# Fitting a nanobody to the acidic face of a carrier domain

A helical glutamate sat at the heart of this site, with other acidic residues and a patch of hydrophobic side chains nearby. It belonged to the target, a carrier domain-containing protein from Alphaproteobacteria. All structures and binding effects described here were model predictions, and experiments might show otherwise.

Target sequence: MKAELGSDKSSNVRKVVLEVLKDFNKKGIVISDSTSFVGDLEFDSLLVMEFISELEDQLDVSVPINILPDIETVGILIVNAKRIVREEHG

Starting nanobody sequence: QVQLVESGGGSVQAGGSLRLSCAASGYSLSDLAVGWFRQAPGKEREGVAALKYSKGRTYYADSVKGRFTVSLDNAKNTVYLQMNSLKPEDTALYYCAANDGFKRGLGYEENLDYWGQGTQVTVSA

Folding the sequences together gives this model.
Amino acid sequence: MKAELGSDKSSNVRKVVLEVLKDFNKKGIVISDSTSFVGDLEFDSLLVMEFISELEDQLDVSVPINILPDIETVGILIVNAKRIVREEHG
Amino acid sequence: QVQLVESGGGSVQAGGSLRLSCAASGYSLSDLAVGWFRQAPGKEREGVAALKYSKGRTYYADSVKGRFTVSLDNAKNTVYLQMNSLKPEDTALYYCAANDGFKRGLGYEENLDYWGQGTQVTVSA
């Protein structure tokens, strides 16, 4: 019973990502795990950095700058963000 | 009633430096998010750098990261863009713009409520 309470931080990551992403979805497209930041959402590098910074604040983590080029889609971001949350709060 | 005035533009040879200023009246820039944008001839305006002073956050486009630095002088209510190692492709009309410091999406021009008139930067080979 109590073990279930201790796992909630990483389970909240998808909700937080989608909530923050609403303010960066100017085209109003339907977001899925395959949605790309550059191709579908048309992020430039400034918008990418702002979006990541907002996630860092909401999730209370630091996203390593070296993995950012590999995070091409919403799904890949969520997988990596869950891992980072568990490593830092875990 | 918030007014932004850019200055510090000019002509410089490649490899040189310039510092742009964005002086504000009517509101404290430390309570806003401030962005720098540029528009080269025949191109769309693009975001270059941004500062959310109350959060201690700065953001840079990849094309300028490591060369440009944004900062704020609270006493003068002025944001600076220090531009080092300038290249001919940095030639553009540079604008400062600002919005409520809690508004997200600073790279979207429609989210910026206050705009300066622009200052020209020309970098010769």

Numbering runs sequentially along each chain, with no antibody scheme. At the start, that glutamate, target Glu50, formed a salt bridge with binder Lys52 in CDR2 and hydrogen bonds with the backbone of binder Gly105 and Leu106 in CDR3. Each round mutated the incumbent, the best design up to that point.

## Round 1

With p.Tyr59Ile + p.Asn111Glu, binding would probably have been severely compromised. Binder Tyr59 had rested against target Met49, Glu50 and Ser53, while binder Asn111 had hydrogen-bonded to target Lys26. The variant could not be placed reliably, so the effects of the lost ring and the added negative charge remained unresolved. The starting design stayed.

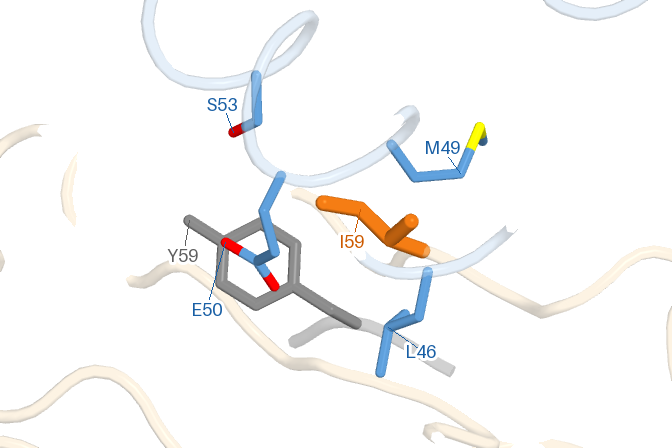
Binder p.Tyr59Ile beside target Leu46, Met49, Glu50 and Ser53, with the old side chain gray, the new one orange and the target blue. The close-ups each come from a single predicted structure, whose polar contacts are dashed; the text follows the consensus of the predictions, so the two can differ.

## Round 2

The predicted outcome of p.Arg57His + p.Gly105Leu + p.Leu106Asn was a large loss of engagement. Binder Arg57 had formed salt bridges with target Glu56 and Asp57, which a mostly neutral histidine would struggle to replace. The other mutations altered the stretch holding target Glu50. No dependable pose emerged, and none of the three could be blamed alone.

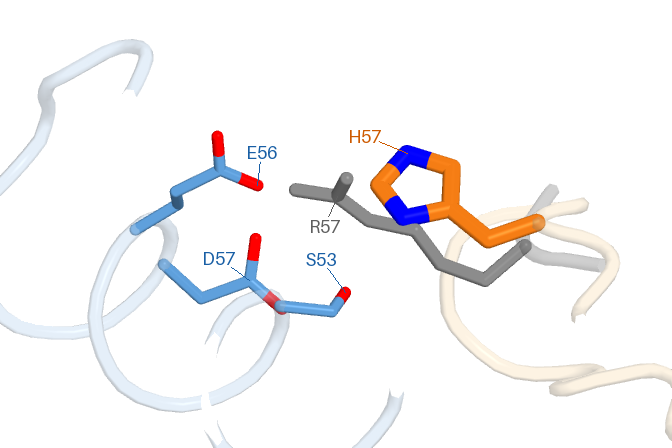
Binder p.Arg57His, overlaid on the earlier pose, near target Ser53, Glu56 and Asp57.

## Round 3

On its own, p.Gly105Arg was likely a major setback. The backbone of binder Gly105 had bonded to target Glu50, whereas the variant had no trustworthy placement. A positive charge might seem ideal beside an acid, but this position may have depended on glycine's small size or backbone freedom.

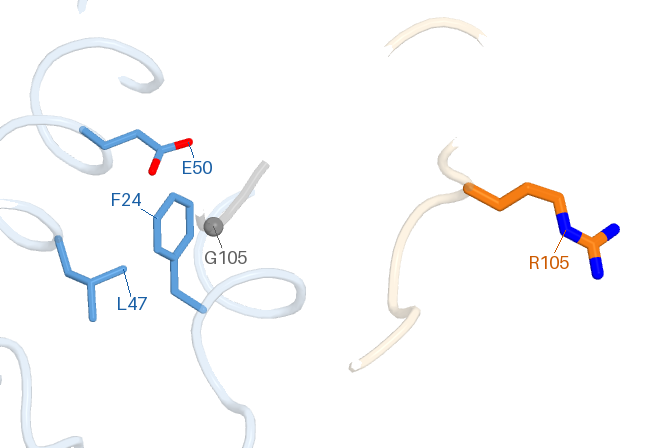
Binder p.Gly105Arg, overlaid on the earlier pose, near target Phe24, Leu47 and Glu50.

## Round 4

Carrying p.Lys55Arg + p.Arg57Phe + p.Gly107Ile, the binder was predicted to be badly impaired relative to the incumbent. Its position became uncertain. Binder residue 55, previously paired with target Glu54, kept its charge, but residue 57 lost its own. Binder Gly107 had grazed target Leu46, Leu47 and Glu50, so isoleucine may also have caused crowding.

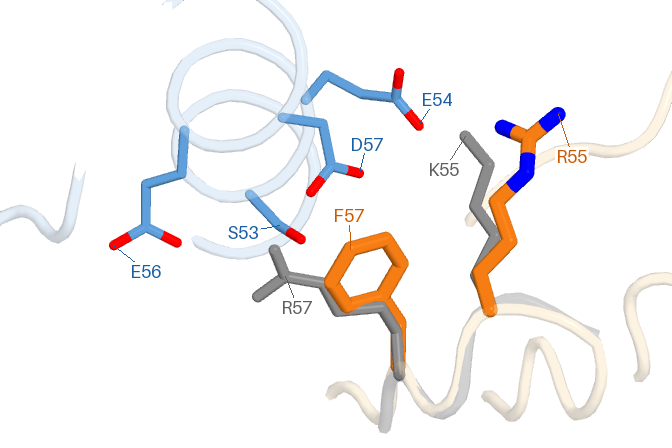
Binder p.Lys55Arg + p.Arg57Phe, overlaid on the earlier pose, near target Ser53, Glu54, Glu56 and Asp57.

## Round 5

The p.Arg57Leu + p.Tyr59Met + p.Gly105Tyr variant was modelled as a far weaker binder than the incumbent. It gave up a salt-bridging charge and a packing ring in CDR2 while adding bulk beside target Glu50. Any of these could have mattered, and no reliable structure distinguished them.

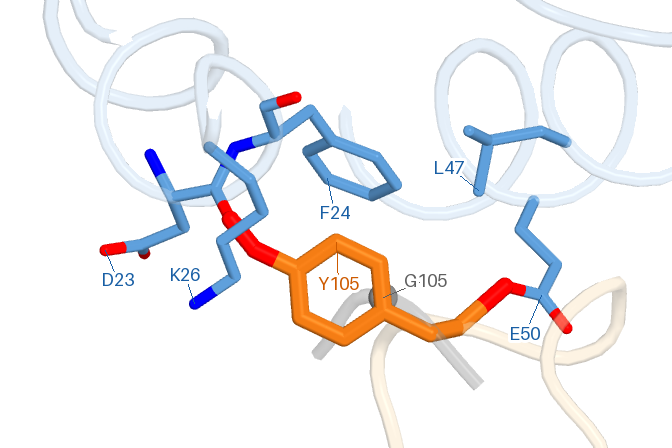
Binder p.Gly105Tyr among target Asp23, Phe24, Lys26, Leu47 and Glu50.

## Round 6

If p.Tyr108His were adopted, binding would probably be compromised. Binder Tyr108 in CDR3 had lain against target Phe24, Lys26 and Leu47 and hydrogen-bonded to the Phe24 backbone. The new contacts were uncertain, but the smaller, more polar histidine plausibly suited this greasy patch less well.

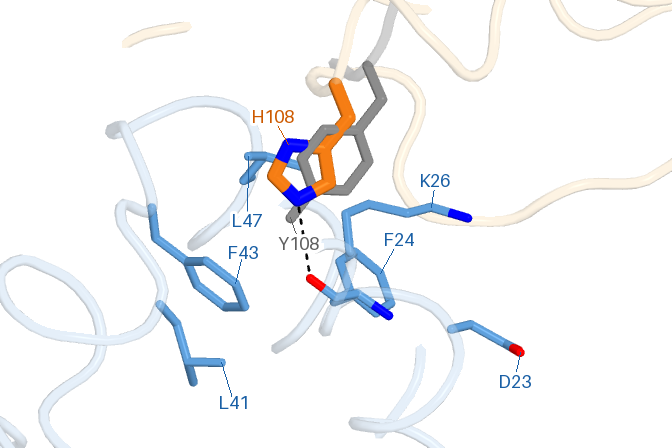
Binder p.Tyr108His with target Phe24, Lys26, Phe43 and Leu47.

## Round 7

The computed outcome of p.Gly105Ser for engagement of the target was a loss. Even this small side chain beside target Glu50 left the pose in doubt. The penalty was milder than with arginine, consistent with tight space or a conformation favoring glycine. The starting design remained the incumbent.

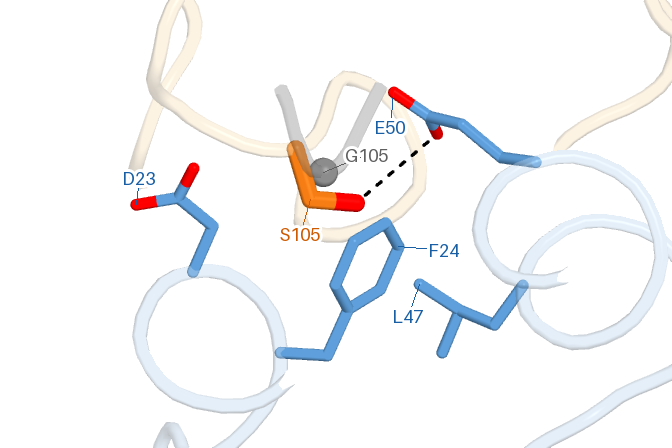
Binder p.Gly105Ser near target Asp23, Phe24, Leu47 and Glu50.

## Round 8

The mutation p.Leu106Ile was likely an improvement. Binder residue 106 stopped packing against target Glu50 but kept its backbone hydrogen bond, and the backbone of binder Gly107 now bonded to that glutamate too. Isoleucine branches close to the main chain and may have shaped the loop to cradle the carboxylate. This variant became the incumbent.

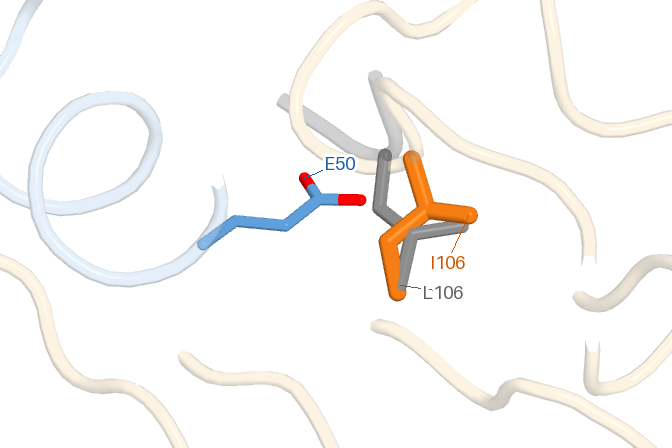
Binder p.Leu106Ile beside target Glu50.

## Round 9

Carrying p.Arg104Pro + p.Ile106Leu, the binder was expected to bind less well than the incumbent. Binder Arg104 had stretched across target Val20, Asp23, Phe24 and Glu54, forming salt bridges with both acids. Proline retained only the packing against Asp23 and Phe24. Because the second mutation undid the previous gain, proline's share of the loss was unclear.

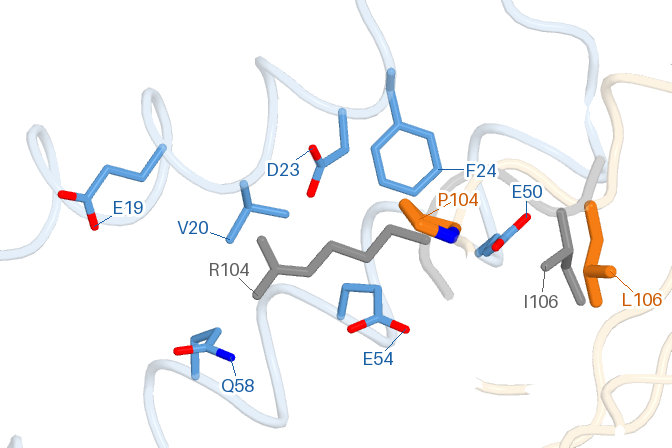
Binder p.Arg104Pro + p.Ile106Leu with target Val20, Asp23, Phe24, Glu50 and Glu54.

## Round 10

The p.Arg57Asn + p.Glu110Arg variant was predicted to be a much weaker binder than the incumbent. No convincing complex formed. Asparagine lacked the charge that had linked binder Arg57 to target Glu56 and Asp57. Binder Glu110 had only brushed target Lys26, but arginine there might have introduced repulsion.

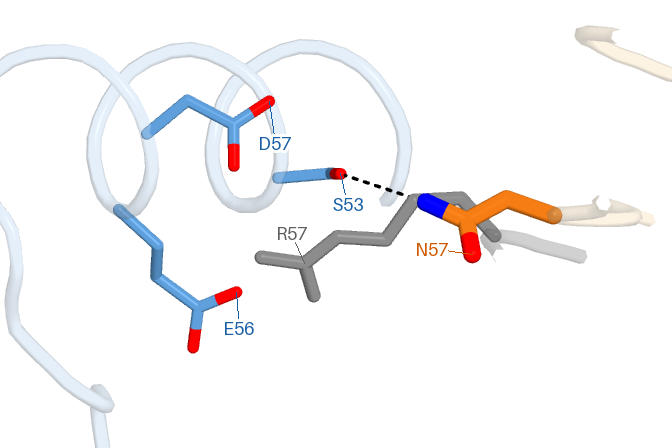
Binder p.Arg57Asn near target Ser53, Glu56 and Asp57.

## Round 11

Had p.Arg104Ser been adopted at this point, binding would probably have suffered. Serine still touched target Asp23 and Phe24, but the salt bridges and the packing against target Val20 and Glu54 disappeared. Arginine's reach and charge apparently helped this incumbent, which was retained.

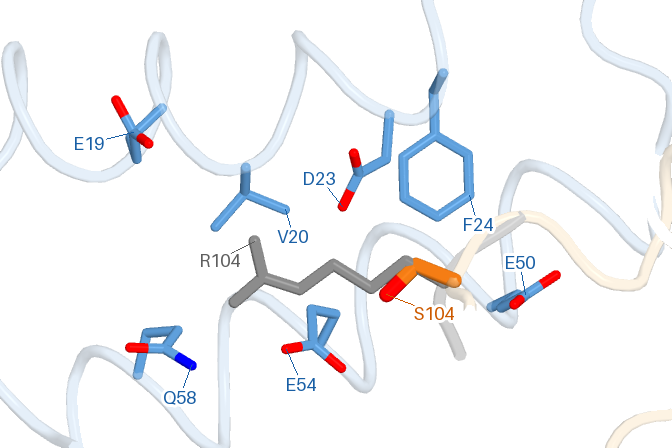
Binder p.Arg104Ser with target Val20, Asp23, Phe24 and Glu54.

## Round 12

The modelled outcome of p.Tyr59Gln + p.Arg104Tyr was a heavy loss of engagement. Binder Tyr59 had covered target Leu46, Met49, Glu50 and Ser53, hydrogen-bonding to the last. Removing that ring together with the charge of binder Arg104 left no credible pose, and the two effects could not be separated.

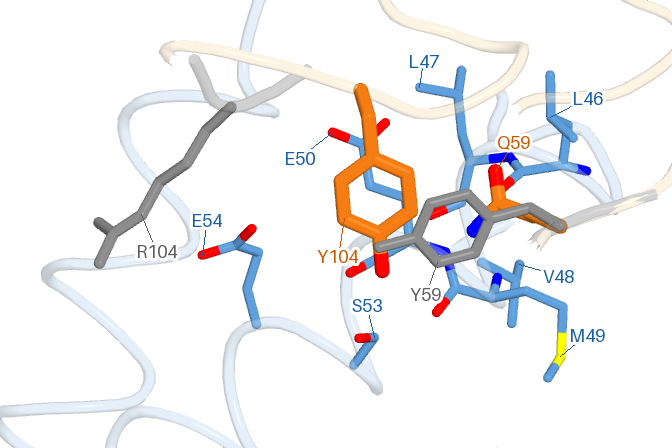
Binder p.Tyr59Gln + p.Arg104Tyr, overlaid on the earlier pose, near target Leu46, Met49, Glu50, Ser53 and Glu54.

## Round 13

By itself, p.Arg104Phe was likely a severe setback. Unlike serine or proline at this position, phenylalanine left the binder without a reliable placement. Lost salt bridges to target Asp23 and Glu54 therefore seemed only part of the explanation, and a bulky nonpolar ring may have fitted poorly between those acids.

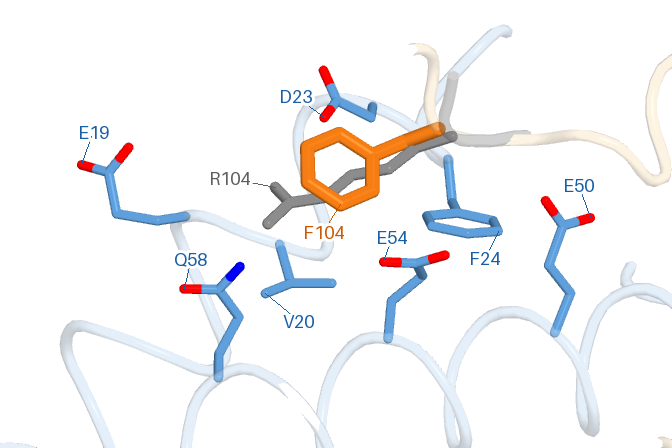
Binder p.Arg104Phe with target Val20, Asp23, Phe24 and Glu54.

## Round 14

Carrying p.Ala50Ile + p.Tyr108Ile, the binder improved on the incumbent in predicted binding. Binder Ala50 had scarcely reached target Leu46, whereas isoleucine packed against both it and target Glu50. Binder Ile108 lost tyrosine's hydrogen bond but still covered target Phe24, Lys26 and Leu47.

Elsewhere, binder Lys52 settled against target Glu50, while binder Arg57 lost its packing with target Ser53 and its salt bridge to Glu56. Better hydrophobic fit plausibly outweighed the losses, although neither mutation was tested alone. Both were carried forward.

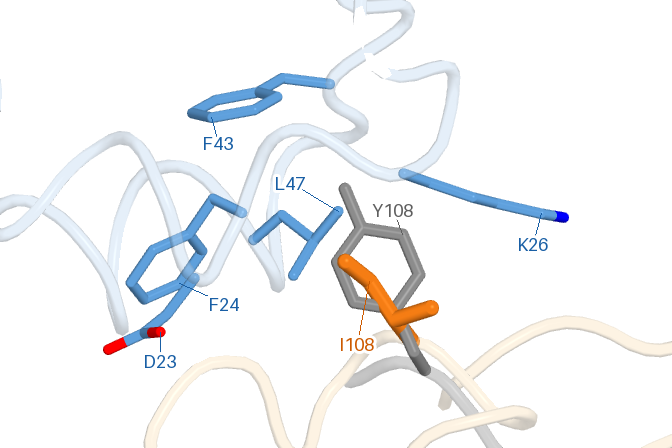
Binder p.Tyr108Ile with target Phe24, Lys26, Phe43 and Leu47.

## Round 15

The p.Tyr59Met + p.Gly105Phe variant was computed to be a weaker binder than the incumbent. Phenylalanine did find room against target Val20, Asp23, Phe24, Glu50 and Glu54, but without glycine's backbone bond to Glu50. Methionine lost contact with target Ser53, binder Lys52 lost its bridge to target Glu54, and binder Arg104 stopped packing against target Phe24. The added contact apparently did not repay those losses.

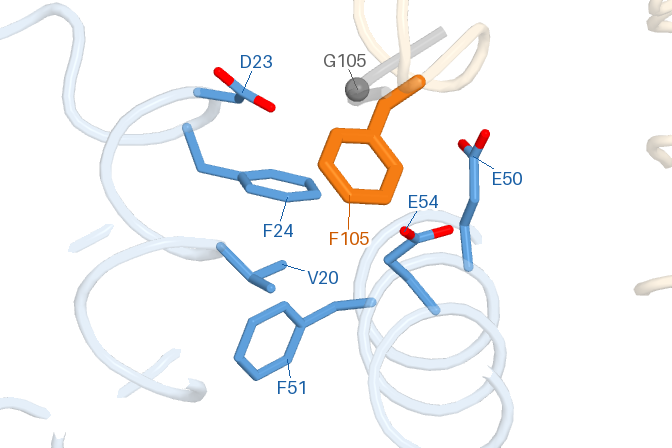
Binder p.Gly105Phe among target Val20, Asp23, Phe24, Glu50 and Glu54.

## Round 16

Had p.Arg104Ser been adopted in this newer incumbent, binding would probably have been about the same. The salt bridges vanished as in round 11, but serine now hydrogen-bonded to target Asp23 and lay against Phe24 and Glu54. The round 14 isoleucines may have shifted the fit enough to make arginine dispensable. With no gain, the incumbent stayed.

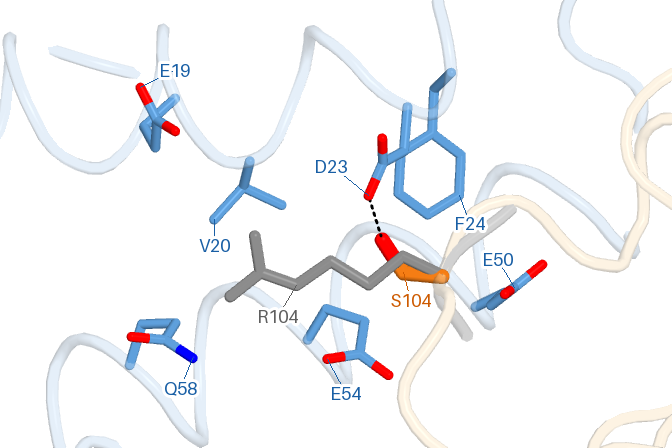
Binder p.Arg104Ser beside target Val20, Asp23, Phe24 and Glu54.

## Round 17

The predicted outcome of p.Tyr59Lys + p.Phe102Lys + p.Arg104Ser was improved engagement. Binder Ser104 bonded to target Asp23 through both backbone and side chain. Of tyrosine's partners, binder Lys59 kept only target Met49, and binder residue 102 made no lasting contact before or after.

New packing joined binder Arg57, Lys103 and Ile106 to target Ser53, Asp23 and Glu50, respectively. Meanwhile, binder Lys52 let go of target Glu50, and binder Lys55 lost its bridge to target Glu54. Extra net positive charge may have suited the acidic surface, but the contacts did not single out a cause. All three mutations entered the incumbent.

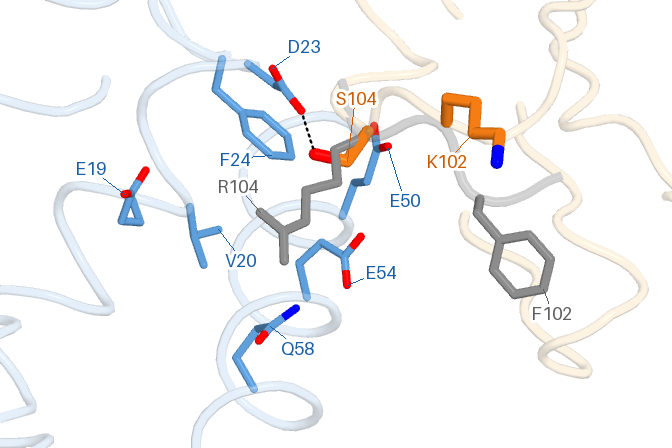
Binder p.Phe102Lys + p.Arg104Ser with target Asp23, Phe24, Glu50 and Glu54.

## Round 18

The pair p.Ile50Ser + p.Gly107Asp was likely a large setback. Serine removed the hydrophobic bulk that had met target Leu46 and Glu50. Aspartate put a negative charge where the binder's backbone had bonded to that same glutamate. Either lost packing or repulsion could have been responsible, and the pose was too uncertain to tell.

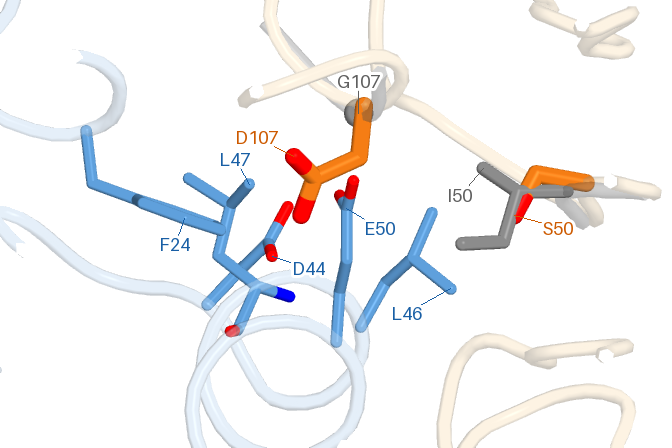
Binder p.Ile50Ser + p.Gly107Asp, overlaid on the earlier pose, near target Phe24, Asp44, Leu46, Leu47 and Glu50.

## Round 19

Carrying p.Lys55Arg + p.Arg57Leu, the binder was essentially unchanged from the incumbent in predicted binding. Binder Leu57 only skimmed target Ser53, giving up arginine's hydrogen bond there and its salt bridge to target Glu54. Binder Arg55, however, bridged both target Glu54 and Asp57, where lysine had reached only Asp57. One mutation may have offset the other, and neither was kept.

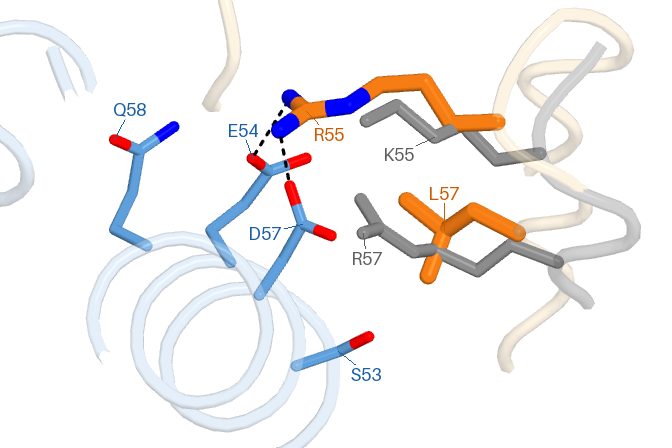
Binder p.Lys55Arg + p.Arg57Leu near target Ser53, Glu54, Asp57 and Gln58.

## The final design and what the target wanted

The best design came from round 17 and carried p.Ala50Ile + p.Tyr59Lys + p.Phe102Lys + p.Arg104Ser + p.Leu106Ile + p.Tyr108Ile. It was predicted to bind far better than the starting nanobody, with moderate confidence in its interface.

Final sequence: QVQLVESGGGSVQAGGSLRLSCAASGYSLSDLAVGWFRQAPGKEREGVAILKYSKGRTKYADSVKGRFTVSLDNAKNTVYLQMNSLKPEDTALYYCAANDGKKSGIGIEENLDYWGQGTQVTVSA

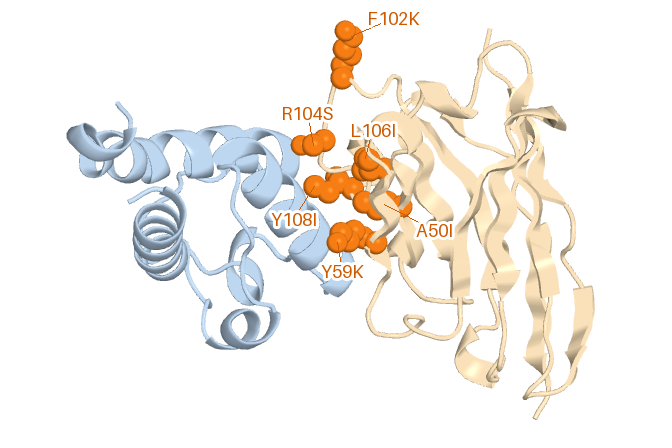
The whole final complex, with the target pale blue, the binder pale orange and side chains that differ from the start as orange spheres.

Above all, the predictions favored a CDR3 backbone that held target Glu50, using glycines at binder positions 105 and 107 with isoleucine between them. They also favored hydrophobic side chains at binder 50, against target Leu46, and binder 108, against target Phe24 and Leu47. Isoleucine served at both.

Toward target Glu54 and Asp57, the predictions favored positive side chains at binder 55 and 57, although arginine at 55 appeared able to cover both acids. Binder 104 did best with a polar partner for target Asp23, initially arginine, with serine serving once the surrounding fit had changed. Binder 59 met target Met49 as either tyrosine or lysine.

The predictions weighed against replacing binder Gly105, placing an aromatic ring at 104 or using histidine at 108. On the less direct evidence of combined mutations, they also discouraged bulk or negative charge at binder 107, and removing the charge at 57 without a substitute nearby.